Q: The target is a type II toxin-antitoxin system HicB family antitoxin from Haemophilus parahaemolyticus: MIFTVGVETPDNEDTAYGMIVPALCQLNYGCFSAADEVKDLLPMVTEAIEGNLEIMAEENFDITSIVDKGYAHYKNDPEYANFDSWLLVDIDITPYLKESHKIEISVPDYLLQRIDRRINAMGNVYQDRSRFFATAAHRELYAHSNKEM

The starting minibinder is: MVKIFDFELGDVSIQIELEDDKIFVRLYDDKGLLAIVRTDPKKQAELKFKLPKGSDFVIRFKSKRHIQIEVDGYDLDVKIDDDDDEPKVELIE

This is the structural model for those sequences.
């Protein structure tokens, strides 16, 4: 899975680089790190992301539901204006996955046809029906968080 | 050796974990985990972030054993001595 990482360059030699992972910060799993030198950026942020993924897996969070919106989205967000450089970090998420369960569900034919049209139109977002339902369920759970208290 | 220190600041809880000289800072609210900072800088570091509820969060690493945190109008200064497993903690206005 690709994670976009914001990097804040220090303004003096006594200050380290700061790093943020917006995809995790926008889920209640904020992810931050710091590194003394440029060569340390990748190993330090990799350890931070993997550590967060481990905790998320222990809390039964569905790691496959994480959405990275891309550096173009984050670099243009005023909330991240102080991050002057961006990294793309590829993390093997396999160790943090729960085994998927196969379930059978009944869906009205008219609704299923609409779903299939959406999958075909947005194949870069939805690879199949299983991905569509997982994404939709995640959005429903977070969109109505005040009802799930 | 792993050492864990817990602090409560209003509705926010902060846990600082030392693991093989690495520093892990965890921030919680009443709903659960909000953020984790994982780092081992030899230099100073400052991280600023806006929490999902709109509050600003600032964490400063003055050294591996001196951490300052600003959240929800609270200022926390934590100093951890090598010879004493108890942190020295001050609330700063």
């Amino acid at each position: 899975m690709i994670f976009t990482v914001g990097v804040e360059t220090p303004d003096n030699e006594d200050t380290a680089y700061g790093m943020i992972v917006p995809a995790l910060c926008q889920l209640n799993y904020g992810c931050f790190s710091a590194a003394d030198e440029v060569k340390d950026l990748l190993p330090m942020v990799t350890e931070a992301i993997e550590g967060n993924l481990e905790i998320m897996a222990e809390e039964n969070f569905d790691i496959t539901s994480i959405v990275d919106k891309g550096y173009a989205h984050y670099k243009n967000d005023p909330e991240y204006a102080n991050f002057d450089s961006w990294l793309l970090v590829d993390i093997d998420i396999t160790p943090y996955l729960k085994e998927s369960h196969k379930i059978e569900i009944s869906v009205p034919d008219y609704l299923l046809q609409r779903i299939d049209r959406r999958i075909n139109a947005m194949g870069n977002v939805y690879q199949d029906r299983s991905r569509f339902f997982a994404t939709a369920a995640h959005r429903e759970l977070y969109a109505h968080s005040n009802k799930e208290m | 050796m792993v050492k864990i220190f817990d602090f409560e600041l209003g509705d926010v809880s902060i846990q600082i974990e030392l693991e093989d000289d690495k520093i892990f800072v965890r921030l919680y609210d009443d709903k659960g985990l909000l953020a984790i900072v994982r780092t081992d800088p030899k230099k100073q570091a400052e991280l600023k972030f806006k929490l999902p509820k709109g509050s600003d969060f600032v964490i400063r690493f003055k050294s591996k054993r001196h951490i300052q945190i600003e959240v929800d109008g609270y200022d926390l200064d934590v100093k951890i001595d090598d010879d004493d497993d108890e942190p020295k903690v001050e609330l700063i206005e």

Where do they meet?

A: Binder residues 34 to 38 pair with the target strand running from Gly30 to Ala35, beside a target helix carrying Glu47 and Ile55. The binder loop at 42 to 44 meets target residues 13 to 16 and Asp36. All structures and binding outcomes here are predictions, with no measurements behind them.

Q: The first design changes binder Leu34 to Lys, Ile36 to Pro and Leu47 to Gln. Leu34 and Ile36 pair with the target strand, and Leu47 touches target Gly18. What happens?

A: It is predicted to bind worse, with no reliable placement. Proline lacks a backbone NH, so it probably disrupts the pairing.

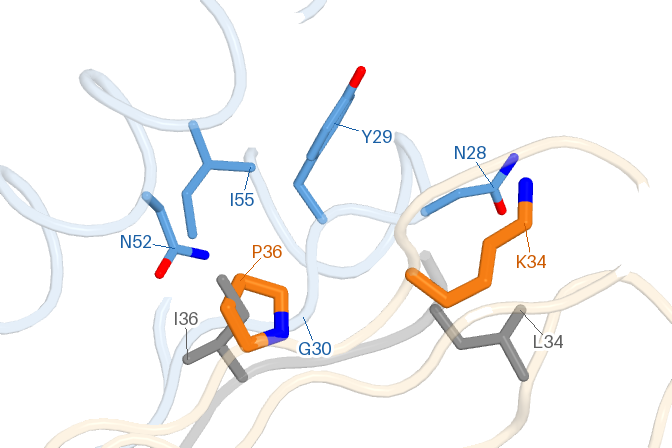
Ile36 to Pro and Leu34 to Lys near target Gly30, Asn52 and Ile55, with old side chains gray, new ones orange and target residues blue. Only one of the repeated predictions is pictured each time, with dashes for its possible hydrogen bonds; the text goes by what most predictions agree on, which may be fewer bonds.

Q: And Leu47 to Val with Phe49 to Met? Leu47 meets target Gly18, while Phe49 rests against Ile20, Cys25 and Phe32.

A: This comes out behind in the prediction. Both replacements reach only target Phe32, probably covering less of the hydrophobic patch.

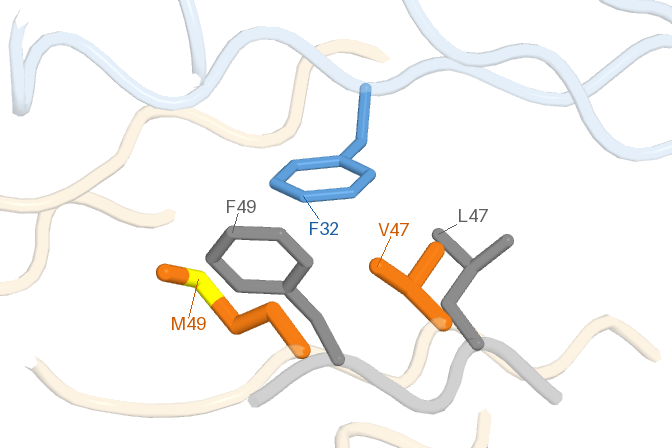
Phe49 to Met and Leu47 to Val beside target Phe32.

Q: What about Lys22 to His, Leu33 to Gln and Phe49 to Tyr? Lys22 salt-bridges target Glu47, Leu33 touches Tyr29 and Ile55, and Phe49 covers that patch.

A: The prediction is about level, so the starting design remains the current lead. The pose shifts, and new hydrogen bonds, including Gln33 to target Asn52 and Tyr49 to the Cys25 backbone, may offset the lost salt bridge.

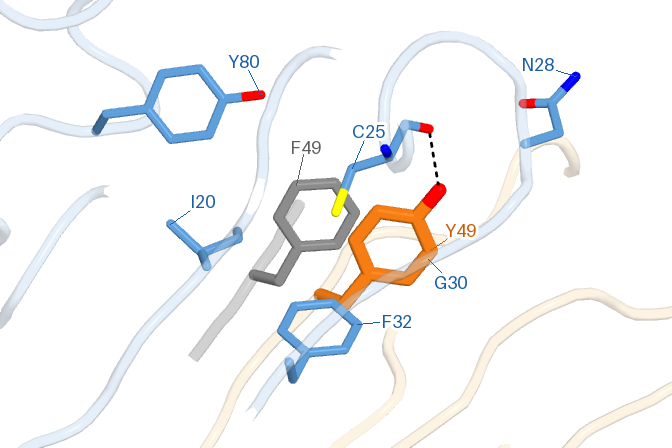
Phe49 to Tyr near target Cys25, Gly30 and Phe32.

Q: Take Leu33 to Lys with Lys43 to Arg. Leu33 lies against target Tyr29 and Ile55; Lys43 hydrogen-bonds to the Glu13 and Asp36 backbones.

A: Predicted binding is worse. Lys33 gains a salt bridge to target Glu59 but leaves Tyr29, and Arg43 loses Glu13 and Asp14. Either loss could matter.

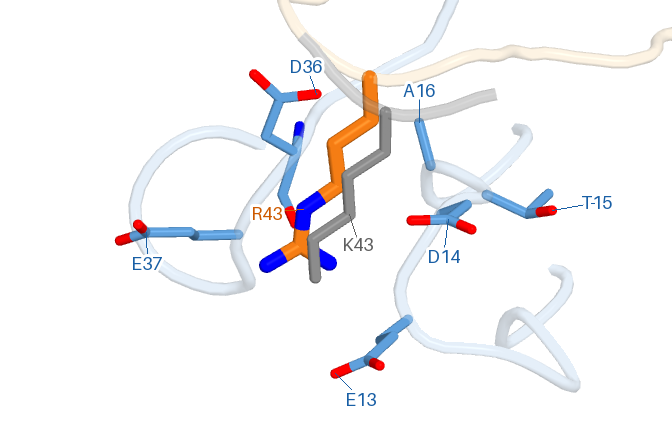
Lys43 to Arg near target Glu13, Asp14 and Asp36.

Q: How do Gln44 to Tyr and Lys50 to Asn fare? Gln44 bonds to target Asp14 and Ala16 backbone to backbone, and Lys50 only grazes Glu79.

A: They leave the prediction about the same. Tyr44 keeps those bonds, which need no particular side chain.

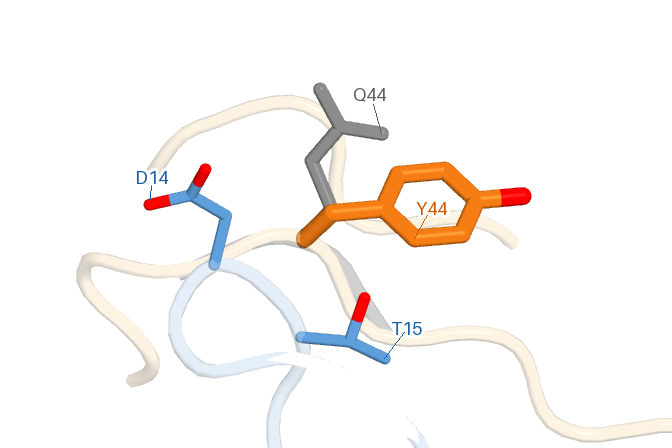
Gln44 to Tyr beside target Asp14 and Thr15.

Q: What of Lys42 to Tyr with Lys43 to Gly? Both lysines bond to target Asp36, and Lys43 also lines residues 13 to 16.

A: The design falls far behind in the prediction and finds no dependable pose. Glycine removes a well-connected side chain and may loosen the loop, though Tyr42 could contribute.

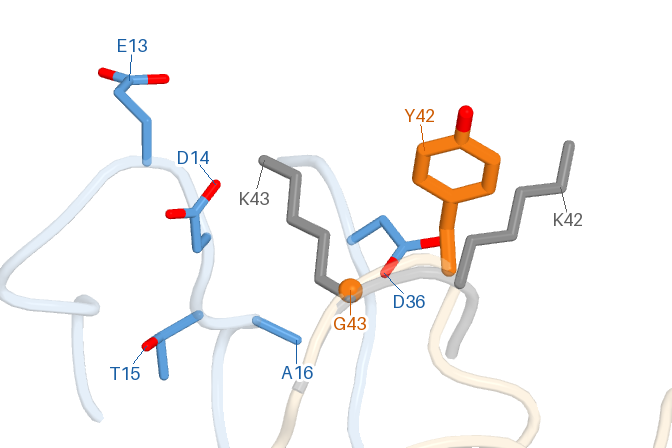
Lys43 to Gly and Lys42 to Tyr, overlaid on the earlier pose near target Glu13 and Asp36.

Q: Consider Gln44 to Pro and Lys64 to Ala. Gln44 pairs with target Asp14 and Ala16; Lys64 has no lasting contact.

A: It is predicted to bind worse, and its placement is uncertain. Proline cannot donate a backbone hydrogen bond, the likely problem.

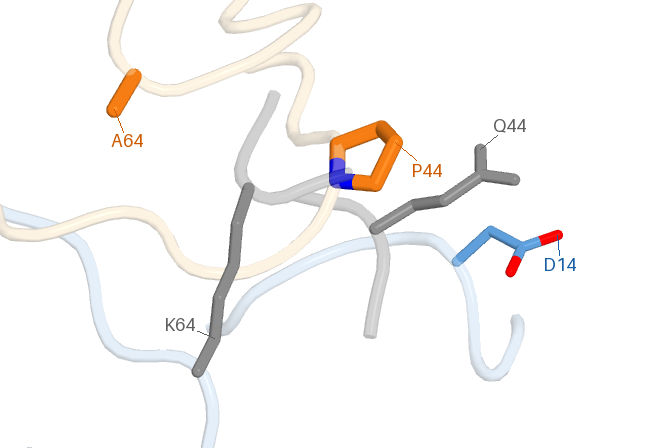
Gln44 to Pro and Lys64 to Ala, with target Asp14.

Q: And Lys43 to Arg with Gln44 to Asn, where both old residues hold the target loop at 13 to 16?

A: Predicted binding is far worse, with no trustworthy pose to explain it. Both changes are conservative, which suggests this loop needs a precise fit.

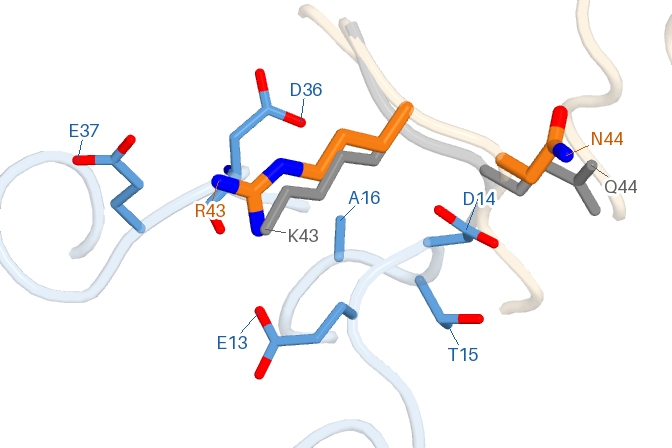
Lys43 to Arg and Gln44 to Asn, overlaid on the earlier pose near target Asp14 and Asp36.

Q: What about Arg26 to Gln and Val37 to Ile? Arg26 brushes target Ile55, and Val37 sits against Phe32.

A: The prediction hardly moves, and neither do the contacts. Isoleucine, like valine, suits a strand facing an aromatic ring.

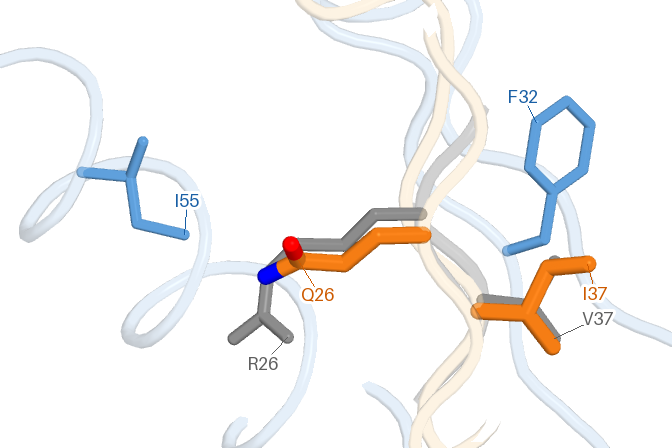
Val37 to Ile and Arg26 to Gln near target Phe32 and Ile55.

Q: How about Leu34 to Ser and Asp40 to Lys? Leu34 pairs with target Gly30, while Asp40 skims Asp36 and Met44.

A: This comes out ahead in the prediction and becomes the current lead. Ser34 keeps the pairing, Lys40 settles against target Met44, and the pose shifts. A positive charge may suit these acidic surroundings, though neither change is isolated.

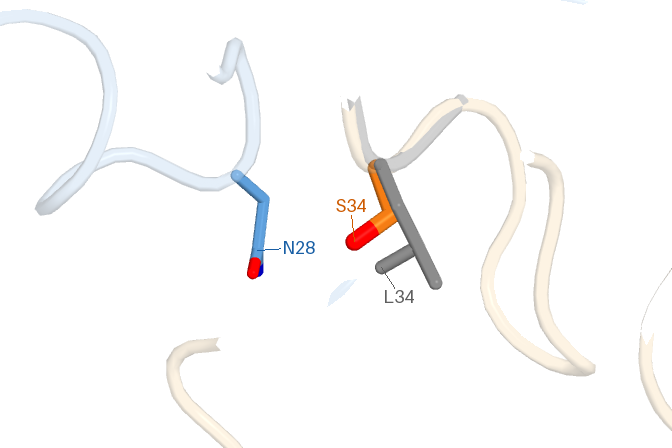
Leu34 to Ser beside target Asn28.

Q: From there, what do Asp30 to Glu, Val37 to Ile and Arg38 to Ala do? Asp30 grazes target Met122 and Val37 touches Phe32. Arg38 pairs with Phe32 and reaches Ala48, Gly51 and Asn52.

A: The design is predicted to bind better and takes over as the current lead. Glu30 makes no steady contact, and Ile37 stays on target Phe32. Ala38 gives up arginine's bonds to the helix but adds backbone pairing with target Ala34. Its small size may let the binder sit closer, as binder Phe24 now meets target Glu47.

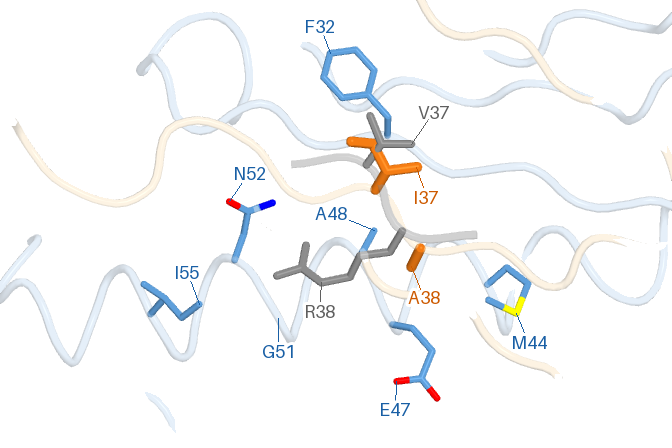
Arg38 to Ala and Val37 to Ile near target Phe32, Glu47 and Ala48.

Q: Then Lys43 to Arg with Phe49 to Arg? Lys43 spans target residues 13 to 16 and Asp36, and Phe49 touches Phe32.

A: It lands far behind in the prediction. Arg43 loses target Asp14, Thr15 and Ala16. Arg49 still meets Phe32, but its charge probably suits that hydrophobic surface poorly.

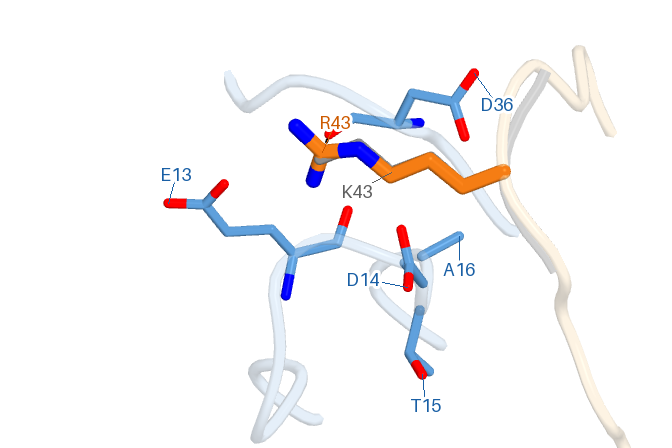
Lys43 to Arg near target residues 13 to 16 and Asp36.

Q: What about Pro41 to Val and Gln44 to Ile? Pro41 hardly reaches target Asp36, and Gln44 pairs with Asp14 and Ala16.

A: Predicted binding is better, making this the current lead. Val41 nestles against target Ala16, Ala34, Ala35 and Asp36, and Ile44 keeps the backbone bonds. Binder Lys40 now pairs with target Ala34 and Asp36, so removing proline plausibly lets the strand pairing extend.

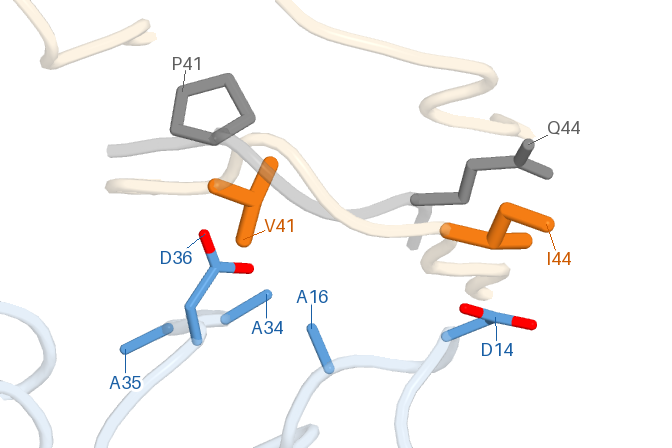
Gln44 to Ile and Pro41 to Val near target Ala16, Ala34 and Asp36.

Q: And Asp6 to Glu with Leu47 to Ile? Asp6 has no steady contact, and Leu47 now just brushes target Phe32.

A: The two designs are about even in the prediction. Ile47 leans on target Phe32 without apparent benefit.

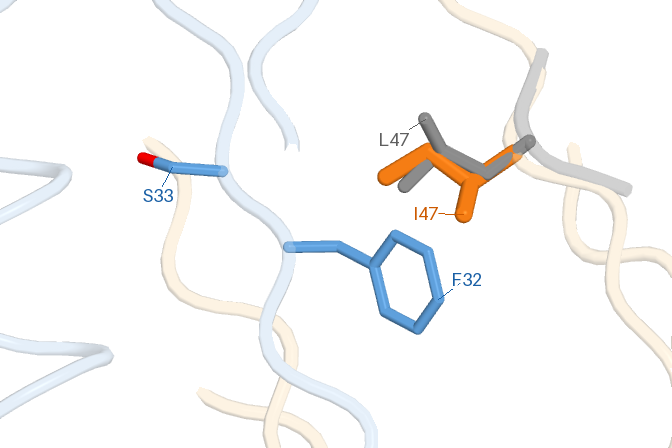
Leu47 to Ile beside target Phe32 and Ser33.

Q: How do Ala38 to Val and Lys43 to His fare? Ala38 faces target Glu47 and Ala48; Lys43 bonds to Glu13 and Asp36.

A: The design is predicted to bind far worse. Val38 keeps alanine's contacts, but His43 loses target Glu13, and binder Phe24 and Lys40 also lose contacts. The shorter histidine, the bulkier valine or both may be responsible.

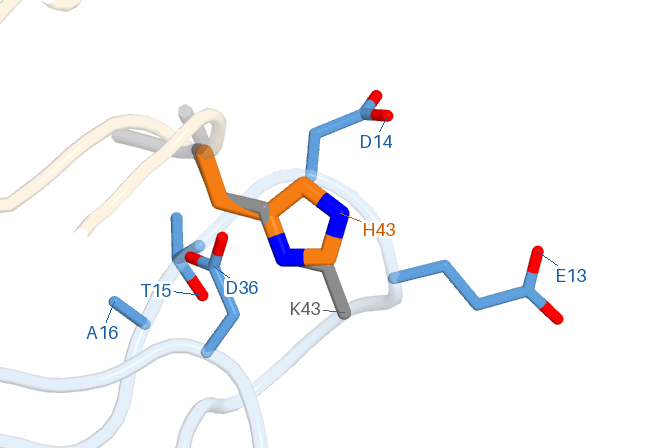
Lys43 to His near target Glu13, Asp14 and Asp36.

Q: What of Lys31 to Leu and Ser34 to Asn? Lys31 skims target Glu59, and Ser34 pairs with Gly30.

A: The prediction is essentially unchanged. Asn34 preserves the pairing, while Leu31 reaches target Val125 and Tyr126, perhaps too peripheral to matter.

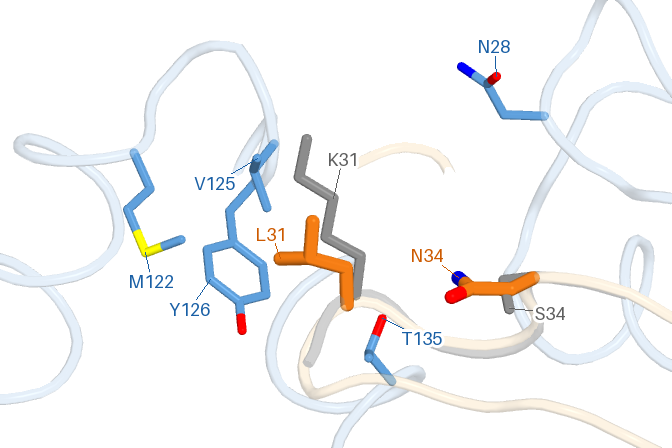
Ser34 to Asn and Lys31 to Leu near target Asn28, Val125 and Tyr126.

Q: Take Ile36 to Leu with Ile44 to Lys. Both pair with the target backbone, and Ile36 also touches Gly51 and Asn52.

A: Predicted binding is similar. The backbone bonds survive, and Leu36 adds target Ala48, so either hydrophobic shape seems to fit.

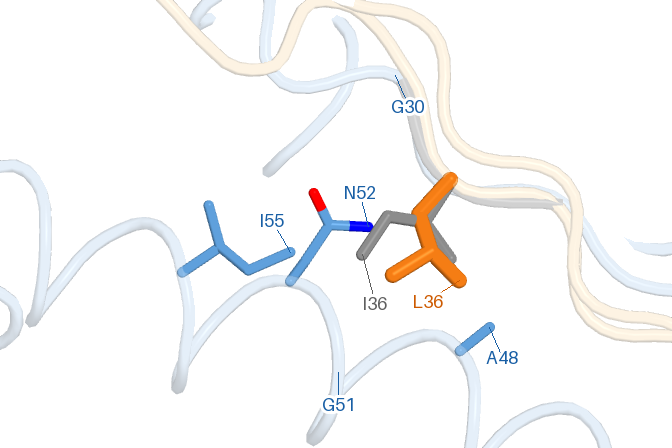
Ile36 to Leu near target Ala48, Gly51 and Asn52.

Q: And Lys31 to Asn, Ile36 to Leu and Leu47 to Ile? Lys31 and Leu47 graze target Glu59 and Phe32 respectively, and Ile36 meets Gly51 and Asn52.

A: This draws level in the prediction. Asn31 stays marginal, Leu36 adds target Ala48 and Ile47 meets Phe32, apparently too little to count.

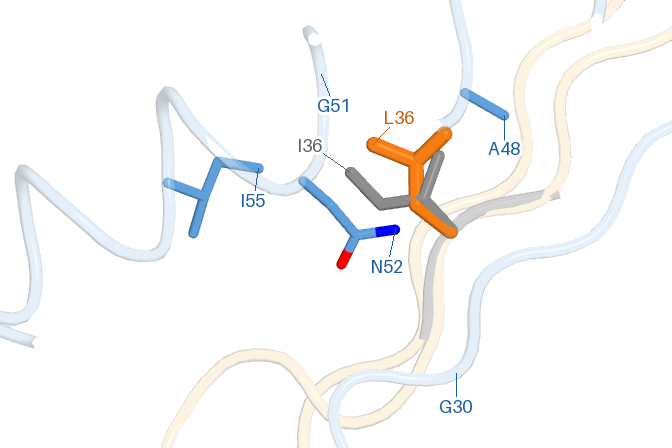
Ile36 to Leu beside target Gly30, Ala48 and Asn52.

Q: Which design is best overall?

A: The one carrying Glu30, Ser34, Ile37, Ala38, Lys40, Val41 and Ile44. It is predicted to bind far better than the start, with a confidently modelled interface: MVKIFDFELGDVSIQIELEDDKIFVRLYDEKGLSAIIATKVKKIAELKFKLPKGSDFVIRFKSKRHIQIEVDGYDLDVKIDDDDDEPKVELIE

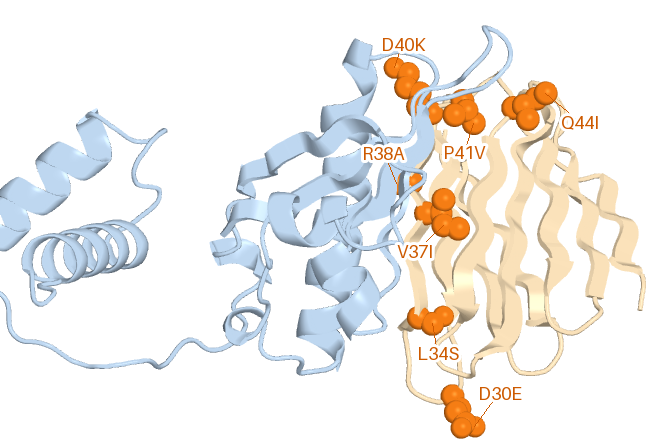
The final complex, with the target pale blue, the binder pale orange and changed side chains as orange spheres.

Q: What does this target want from a binder?

A: The predictions favor unbroken backbone pairing from binder positions 34 to 40 along target Gly30 to Asp36, and from 44 to target Asp14 and Ala16. Side chains can vary at 34 and 44, but proline is best avoided at 36, 41 and 44.

They also favor hydrophobic side chains at binder 36 against the target helix, at 37 and 49 against Phe32, and at 41 against the alanines. Position 38 does well with a small residue, and 40 with lysine near target Asp40 and Met44. Keep Lys43: every design replacing it is predicted to bind worse, although each carries another change too.